The starting design is a nanobody against the bacterial hydrogenase maturation factor HypA, and it sits with its CDR2 alongside a target strand and against a neighbouring helix. All structures and binding effects described here are computed, not measured.

Target sequence: MHEYSLMEDVVGAILDSLKREGVTQQGAVKEVKLKVGALDIHSSESFAQAFTSLTQGTLLEGARLDLEIVPARITCAKCGYSGDIGVGEADGHQAEPVVECPQCGEPCVVTGGRGIHPIDIIIED

Starting design: QVQLVESGGGLVQAEGSLRLSCLVSGDIQGEYPPGWYRQAPGKQREFVARIGPELFLIYADSVRGRFTISKDNSKKTLYLQMGSLQPEDTAVYYCRLNDDPVYWGQGTQVTVSS

The predicted pose of the binder on its target:
């Protein structure tokens, strides 16, 4: 549900950009490379399926989605552990999510892992 | 009113790199997405890359992974970083502001020897 609404916004923005470029031919878009923060979605699979559903009947139909997850991070001030936080591993609804350090159990603030950035659109020659 | 001047072309060996620059001068009334096109002898001018609105970068499939478009607003300059160059990349490269009217530079020759 959240992933579907978020992908709606992304697909809409891409379609608007293609219209301004004068891209009108079905199948012209080969690939969309998209970065999404791990804290912004609950399931990368659901997010990718939303792309397929929302692009049917549009200029993006048939384009491949190359989805890159940008992980969030923790750095434990107590034991020095440093590591990535992936999709579903912290509550992204919190402005500053907290997780337990996997090494020592100390609460750590999760940083990064936010943003939706359609980076590259690949168009057939 | 608006002028586009490309530079940075030249002769380079295959697998080499070049960075093209496009200096934009004159009174631009808005932000128009800038881009690069190229034309090889006897062929139609073809799209290479363009900076779309916000964070979108748009590339032709033939240059994906090898070329990077960027801009520096403080210098009013559009760049095309070209890597892993092949003889097929030989062309005159033009920068373009996609507006009404469309503005083109005069072009810079890139020649890639085998």

Residues are numbered sequentially along each chain, not by an antibody scheme. Binder Leu57, Tyr59 and Asp61 pair through backbone hydrogen bonds with the target strand at Ile119, Ile121 and Ile123. Binder Phe56 and Ile58 each touch both strand and helix, while binder Arg50 forms a salt bridge with Glu21 of the helix. In the nanobody framework, Asp61 and Arg64 form salt bridges with target Lys30 and Glu31, respectively, and Ser62 hydrogen-bonds to target Asp125. All mutations below are in the binder.

## Mutant 1: Pro53Ala

Pro53Ala, in CDR2, is predicted to be tolerated, and the starting design remains the running best. Proline rests against target Ser17, whereas alanine only grazes Ser17 and Arg20, which suggests that the proline ring contributes little.

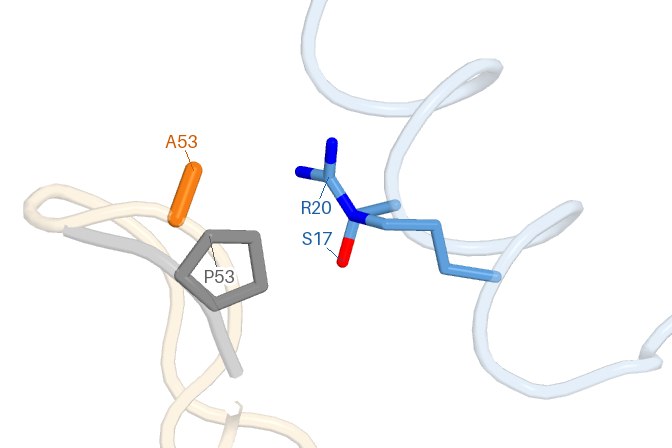
Pro53Ala beside target Ser17 and Arg20, with the old side chain in gray, the new one in orange and target residues in blue. Each close-up shows one of several predicted models, with close polar atoms joined by dashes; the text follows the consensus of the predictions, so the two can differ.

## Mutant 2: Leu57Val/Asn98Glu

Leu57Val/Asn98Glu scores level with the running best and is not kept. Valine preserves the hydrogen bonds to target Ile119 and Ile121, which use only the backbone. Position 98, in CDR3, has no lasting target contact before or after. Binder Phe47 gains a contact with target Ile123, without evident benefit.

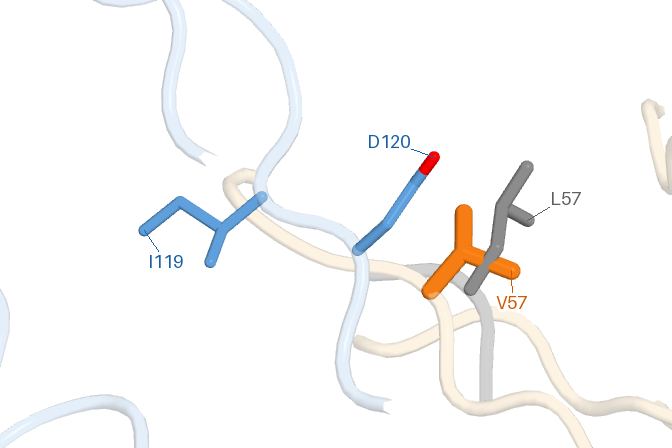
Leu57Val with target Ile119 and Asp120.

## Mutant 3: Arg50His

Arg50His is predicted to weaken binding and is dropped. The CDR2 arginine lies against target Glu21 and pairs with its charge. The mutant cannot be placed reliably, but a shorter, mostly neutral histidine would probably lose that salt bridge.

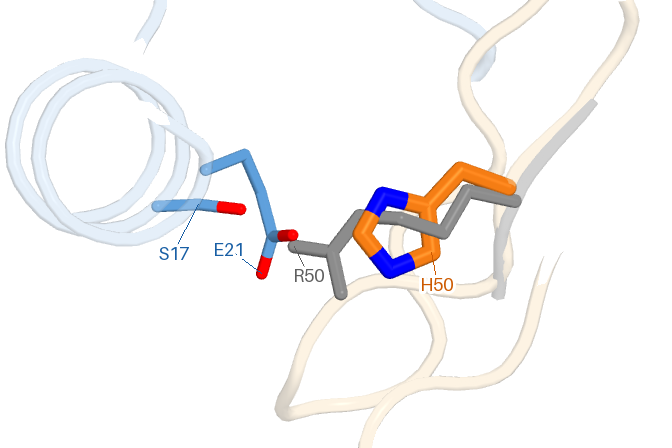
Arg50His near target Ser17 and Glu21.

## Mutant 4: Pro53Glu/Ile58Val/Tyr59Ser

Pro53Glu/Ile58Val/Tyr59Ser is predicted to be severely damaging and is discarded. In the running best, Ile58 contacts target Glu21, Ile121 and Ile123, and Tyr59 covers target Asp120 and Ile122. No dependable complex emerges for the mutant. Smaller side chains may give up packing on both sides of the strand, and Glu53 may repel target Glu21.

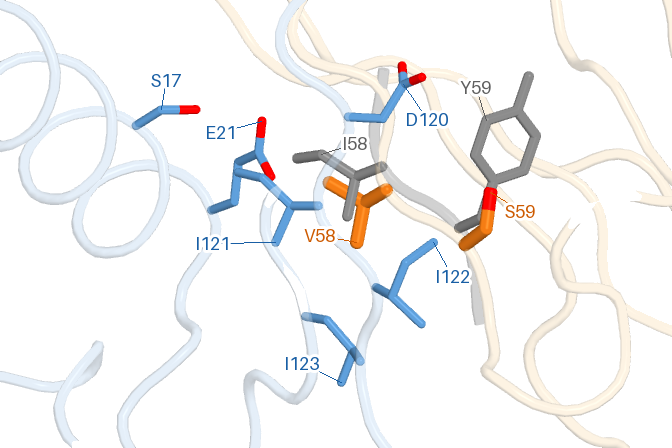
Tyr59Ser and Ile58Val with target Ser17, Glu21 and Asp120 through Ile123.

## Mutant 5: Leu55Lys

Leu55Lys is predicted to be tolerated but is not adopted. This CDR2 leucine only brushes target His117, Pro118 and Ile119, so little seems to be lost when lysine makes no persistent contact. Binder Pro53 picks up a contact with target Arg20.

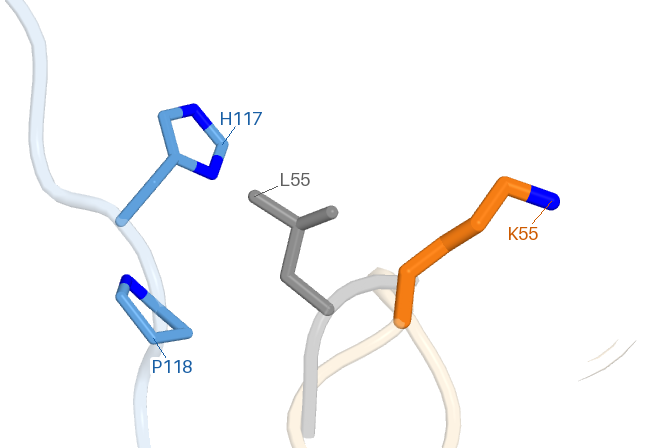
Leu55Lys near target His117 and Pro118.

## Mutant 6: Pro53Leu/Leu55Pro/Tyr59Arg

Pro53Leu/Leu55Pro/Tyr59Arg scores far below the running best, which stands. The mutant's position on the target is uncertain. Arginine removes the aromatic ring that lay on target Ile122, and moving a proline from 53 to 55 could reshape the CDR2 turn, but these effects cannot be separated.

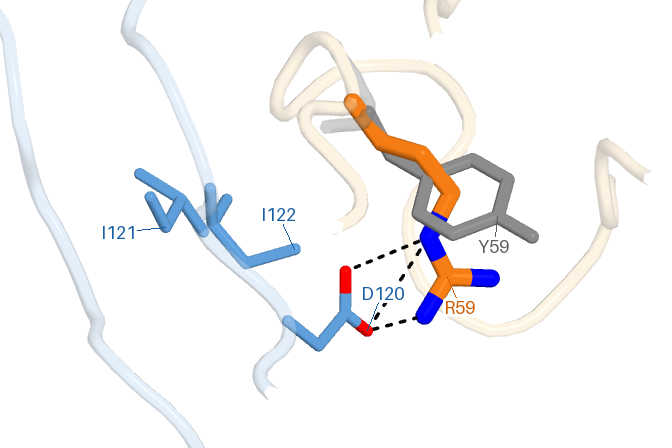
Tyr59Arg with target Asp120, Ile121 and Ile122.

## Mutant 7: Pro53Tyr/Leu57Asn/Ile58Lys

Pro53Tyr/Leu57Asn/Ile58Lys is predicted to impair binding greatly and is rejected. Without a reliable model, the cause can only be inferred. Lysine brings a charge to where Ile58 met the nonpolar Ile121 and Ile123 of the target, and asparagine is less suited than leucine to a paired strand.

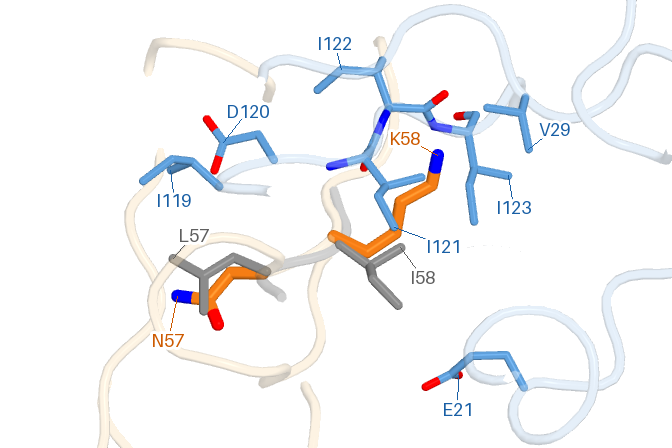
Ile58Lys and Leu57Asn, overlaid on the earlier design's pose, near target Glu21 and Ile119 through Ile123.

## Mutant 8: Arg50Tyr/Leu55Ala/Ile58Ser

Arg50Tyr/Leu55Ala/Ile58Ser is predicted to diminish binding sharply and is set aside. Its placement is unresolved, but two losses are plausible. Tyrosine cannot form the salt bridge with target Glu21, and a small, polar serine is unlikely to replace isoleucine against target Ile121 and Ile123.

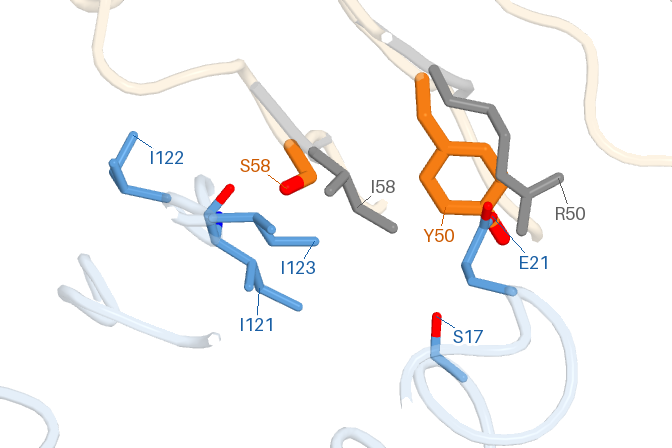
Arg50Tyr and Ile58Ser, overlaid on the earlier design's pose, with target Glu21, Ile121 and Ile123.

## Mutant 9: Phe56Met/Ile58Glu

Phe56Met/Ile58Glu scores far below the running best and is not kept. Flexible methionine replaces a ring that touched target Ala13, Ile14, Ser17 and Ile121. Glutamate at 58 would sit among target isoleucines and beside the like charge of Glu21, a likely penalty, although no trustworthy structure confirms it.

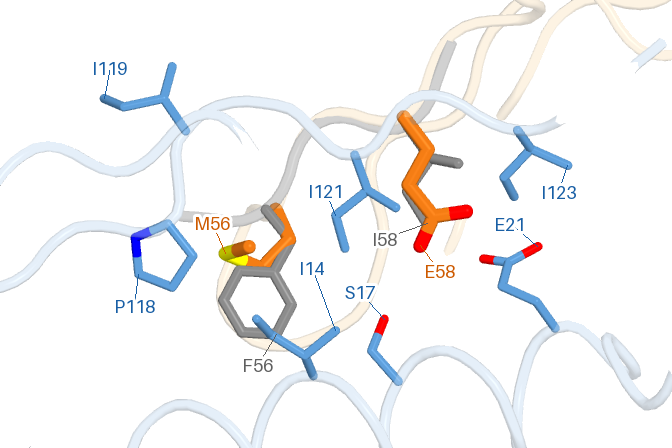
Phe56Met and Ile58Glu, overlaid on the earlier design's pose, with target Ile14, Ser17, Glu21 and Ile121.

## Mutant 10: Ile58Val/Tyr59Met/Asn98Arg

Ile58Val/Tyr59Met/Asn98Arg is predicted to be highly damaging and is dropped. The mutant finds no well-defined position. Residues 58 and 59 remain hydrophobic, so size and shape may also matter along the target strand, though an effect of Arg98 cannot be excluded.

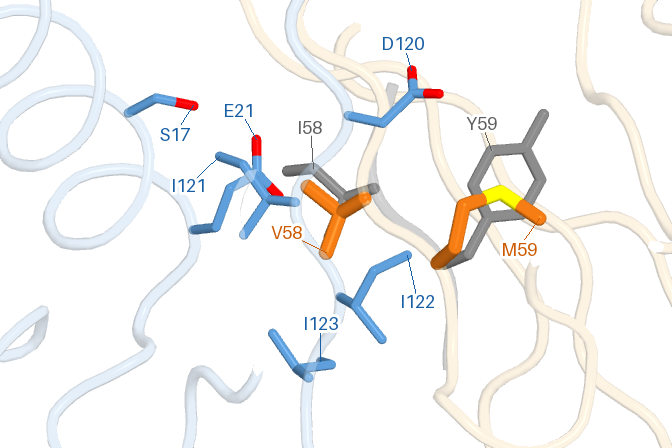
Tyr59Met and Ile58Val with target Glu21 and Asp120 through Ile123.

## Mutant 11: Ile58His/Tyr59Ile/Asn98Asp

Ile58His/Tyr59Ile/Asn98Asp is predicted to weaken binding greatly, leaving the running best unchanged. The modelled complex is too uncertain to read. Polar histidine may fit poorly against target Ile121 and Ile123, and branched isoleucine may not cover target Asp120 and Ile122 as the flat tyrosine does.

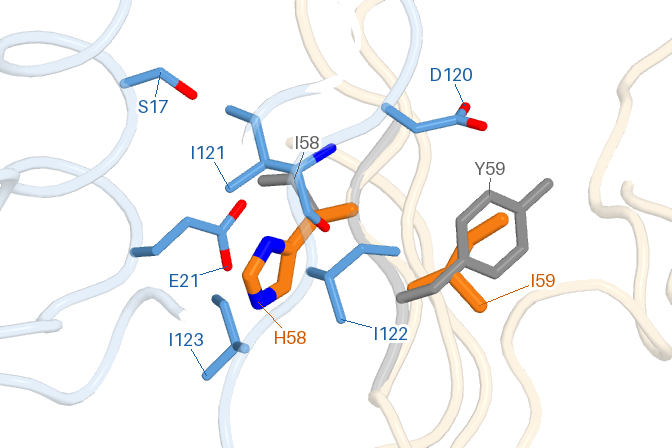
Ile58His and Tyr59Ile, overlaid on the earlier design's pose, with target Glu21 and Asp120 through Ile123.

## Mutant 12: Leu57Ile/Ile58Leu/Asn98Asp

Leu57Ile/Ile58Leu/Asn98Asp is predicted to be tolerated and is not carried forward. Ile57 keeps the backbone pairing, and Leu58 still meets target Glu21 and Ile123 while losing Ile121. Asp98 makes no stable contact. Exchanging isomers preserves nonpolar volume, which probably explains the tolerance.

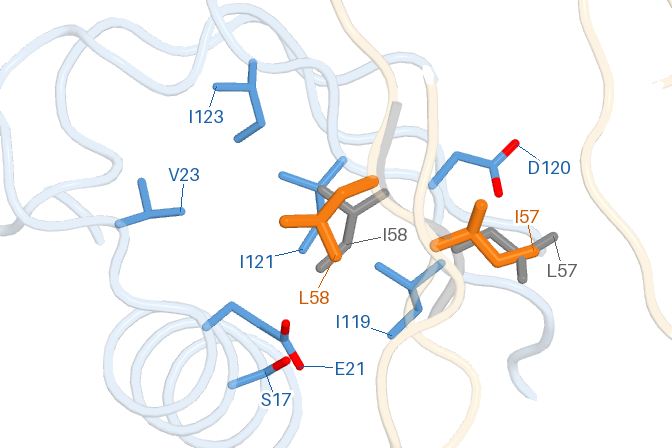
Ile58Leu and Leu57Ile with target Glu21, Ile119, Ile121 and Ile123.

## Mutant 13: Phe56Trp/Tyr59Lys/Asn98Gly

Phe56Trp/Tyr59Lys/Asn98Gly is predicted to impair binding and is discarded. No reliable arrangement is found. Tryptophan may be too bulky for the space between the target helix and strand, and lysine gives up the aromatic contact with target Ile122.

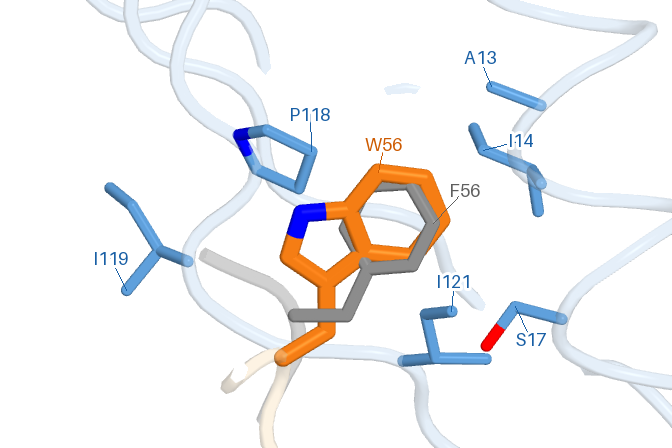
Phe56Trp among target Ala13, Ile14, Ser17, Ile119 and Ile121.

## Mutant 14: Phe56Asp

Phe56Asp scores below the running best and is rejected. Although the mutant cannot be placed with confidence, the loss traces to this one position. A short, charged side chain is probably costly to bury against target Ile14 and Ile121.

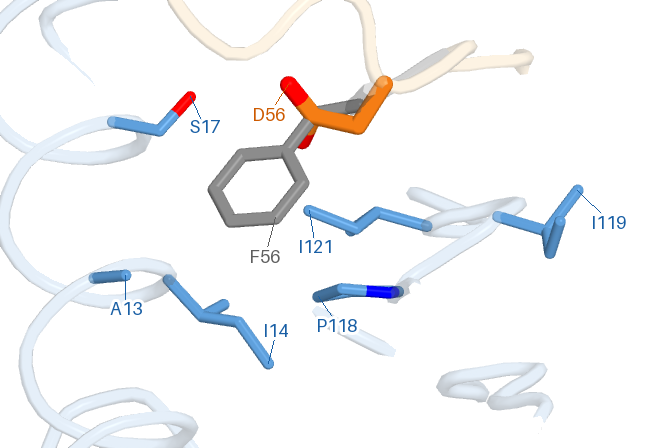
Phe56Asp, overlaid on the earlier design's pose, with target Ala13, Ile14, Ser17 and Ile121.

## Mutant 15: Glu31Lys/Gly52Val/Pro53Asn

Glu31Lys/Gly52Val/Pro53Asn is predicted to improve binding and becomes the running best. Gly52 had no lasting target contact, whereas valine leans on target Glu21. Asn53 touches target Ser17 more lightly than proline did, and binder position 31, in CDR1, makes no stable contact in either form. Added packing against the helix is the most visible explanation, but no mutant isolates it.

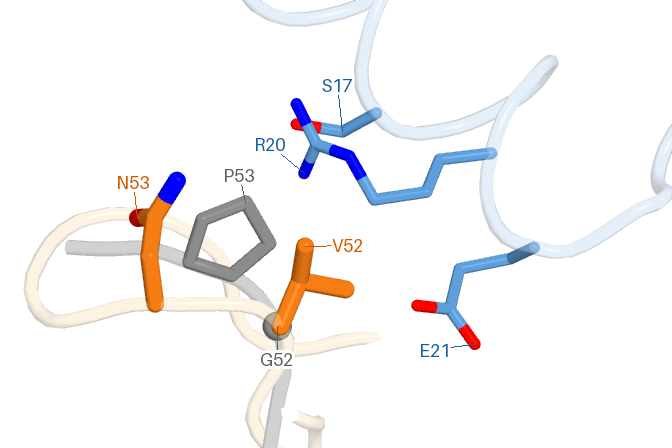
Gly52Val and Pro53Asn with target Ser17, Arg20 and Glu21.

## Mutant 16: Leu55Phe/Tyr59Arg

Leu55Phe/Tyr59Arg is predicted to diminish binding and is not kept. In the new running best, Leu55 contacts target Ile116 and forms a backbone hydrogen bond with Ile119, while phenylalanine only skims target His117 through Ile119. Arg59 retains its backbone bonds and forms a salt bridge with target Asp120, but loses the packing against Ile122. The losses apparently outweigh both that salt bridge and a new contact between binder Tyr32 and target Arg20.

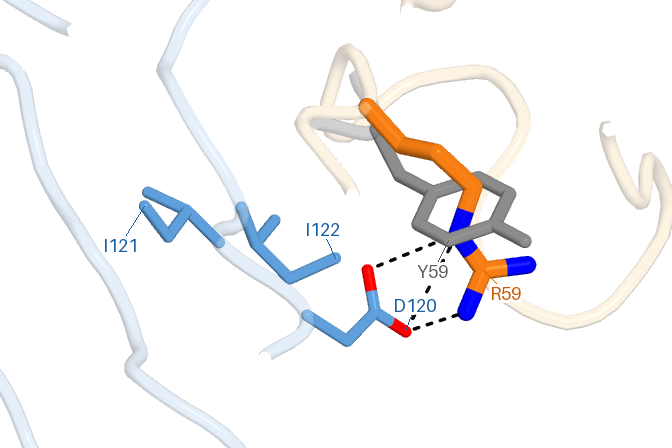
Tyr59Arg beside target Asp120, Ile121 and Ile122.

## Mutant 17: Leu57Ile/Ile58Leu

Leu57Ile/Ile58Leu is predicted to be advantageous, and both mutations join the running best. Ile58 had come to touch only target Ile123, whereas leucine reaches Glu21 and Ile121, spanning helix and strand. Ile57 keeps the backbone bonds to target Ile119 and Ile121. The same pair was neutral alongside Asn98Asp in mutant 12, so its value may depend on the mutations adopted since, or Asp98 may have masked it.

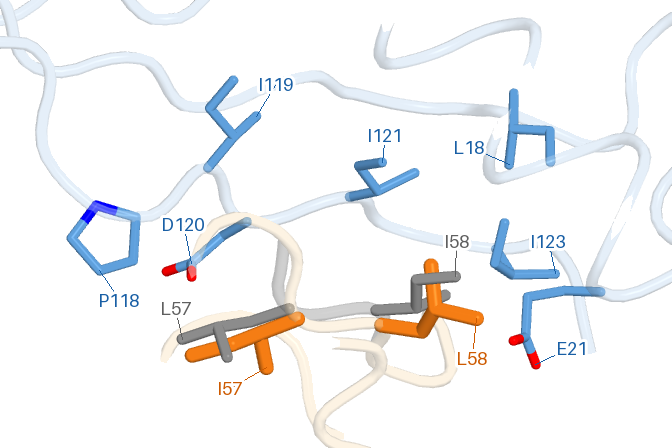
Leu57Ile and Ile58Leu with target Leu18, Glu21, Ile119, Ile121 and Ile123.

## Mutant 18: Phe56Ile

Phe56Ile is predicted to strengthen binding greatly and is adopted. Isoleucine retains the contacts with target Ile14, Ser17 and Ile119 and gives up those with Ala13 and Ile121. Meanwhile, binder Val52 gains packing against target Ser17, and binder Asn53 hydrogen-bonds to the same serine. The smaller hydrophobic side chain may let CDR2 settle more closely onto the helix.

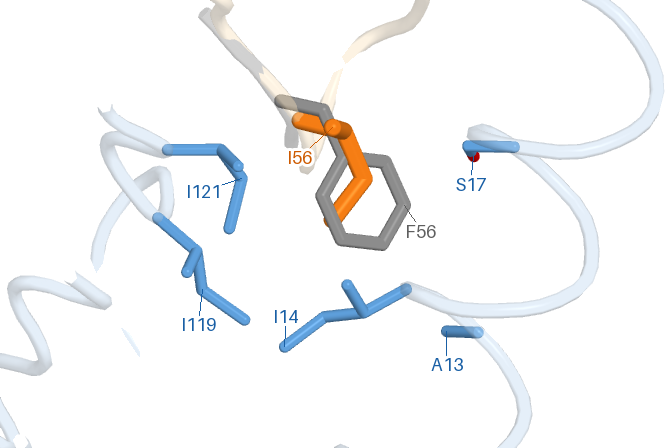
Phe56Ile among target Ala13, Ile14, Ser17, Ile119 and Ile121.

## The final design and what HypA favors

The overall best carries Glu31Lys/Gly52Val/Pro53Asn/Phe56Ile/Leu57Ile/Ile58Leu. It scores far above the starting design, and its interface is predicted with confidence.

Final design: QVQLVESGGGLVQAEGSLRLSCLVSGDIQGKYPPGWYRQAPGKQREFVARIVNELIILYADSVRGRFTISKDNSKKTLYLQMGSLQPEDTAVYYCRLNDDPVYWGQGTQVTVSS

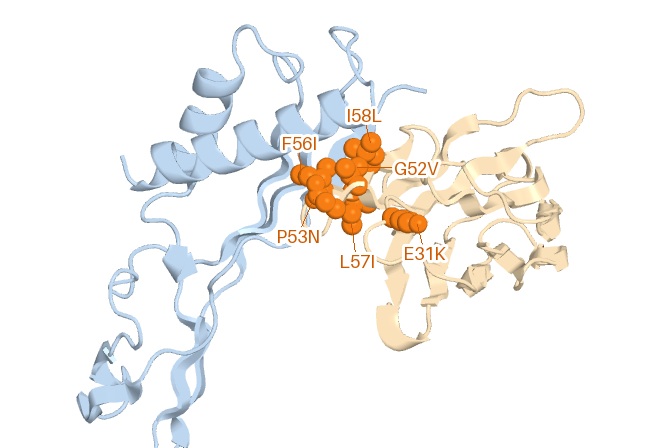
The whole final complex, with the target in pale blue, the binder in pale orange and side chains that differ from the start as orange spheres.

The predictions favor a binder that pairs its backbone, at positions 55, 57, 59 and 61, with the target strand from Ile119 to Ile123. Position 57 accepts leucine, valine or isoleucine, but its neighbours appear more selective. Positions 56 and 58 favor medium-sized hydrophobic side chains between strand and helix, with isoleucine and leucine, respectively, doing best. Tyrosine is favored at 59, over target Asp120 and Ile122: every mutant replacing it scores lower, although each also carries other mutations.

Against the helix, the favored arrangement has Arg50 paired with target Glu21, Val52 supplying packing and Asn53 hydrogen-bonded to target Ser17. Framework Asp61, Ser62 and Arg64 add contacts but are untested, and binder positions 31 and 98 show no direct role. The predictions argue against removing the charge at 50 or introducing an acidic residue at 56. Less directly, they also disfavor a larger ring at 56 and a smaller, polar or charged side chain at 58.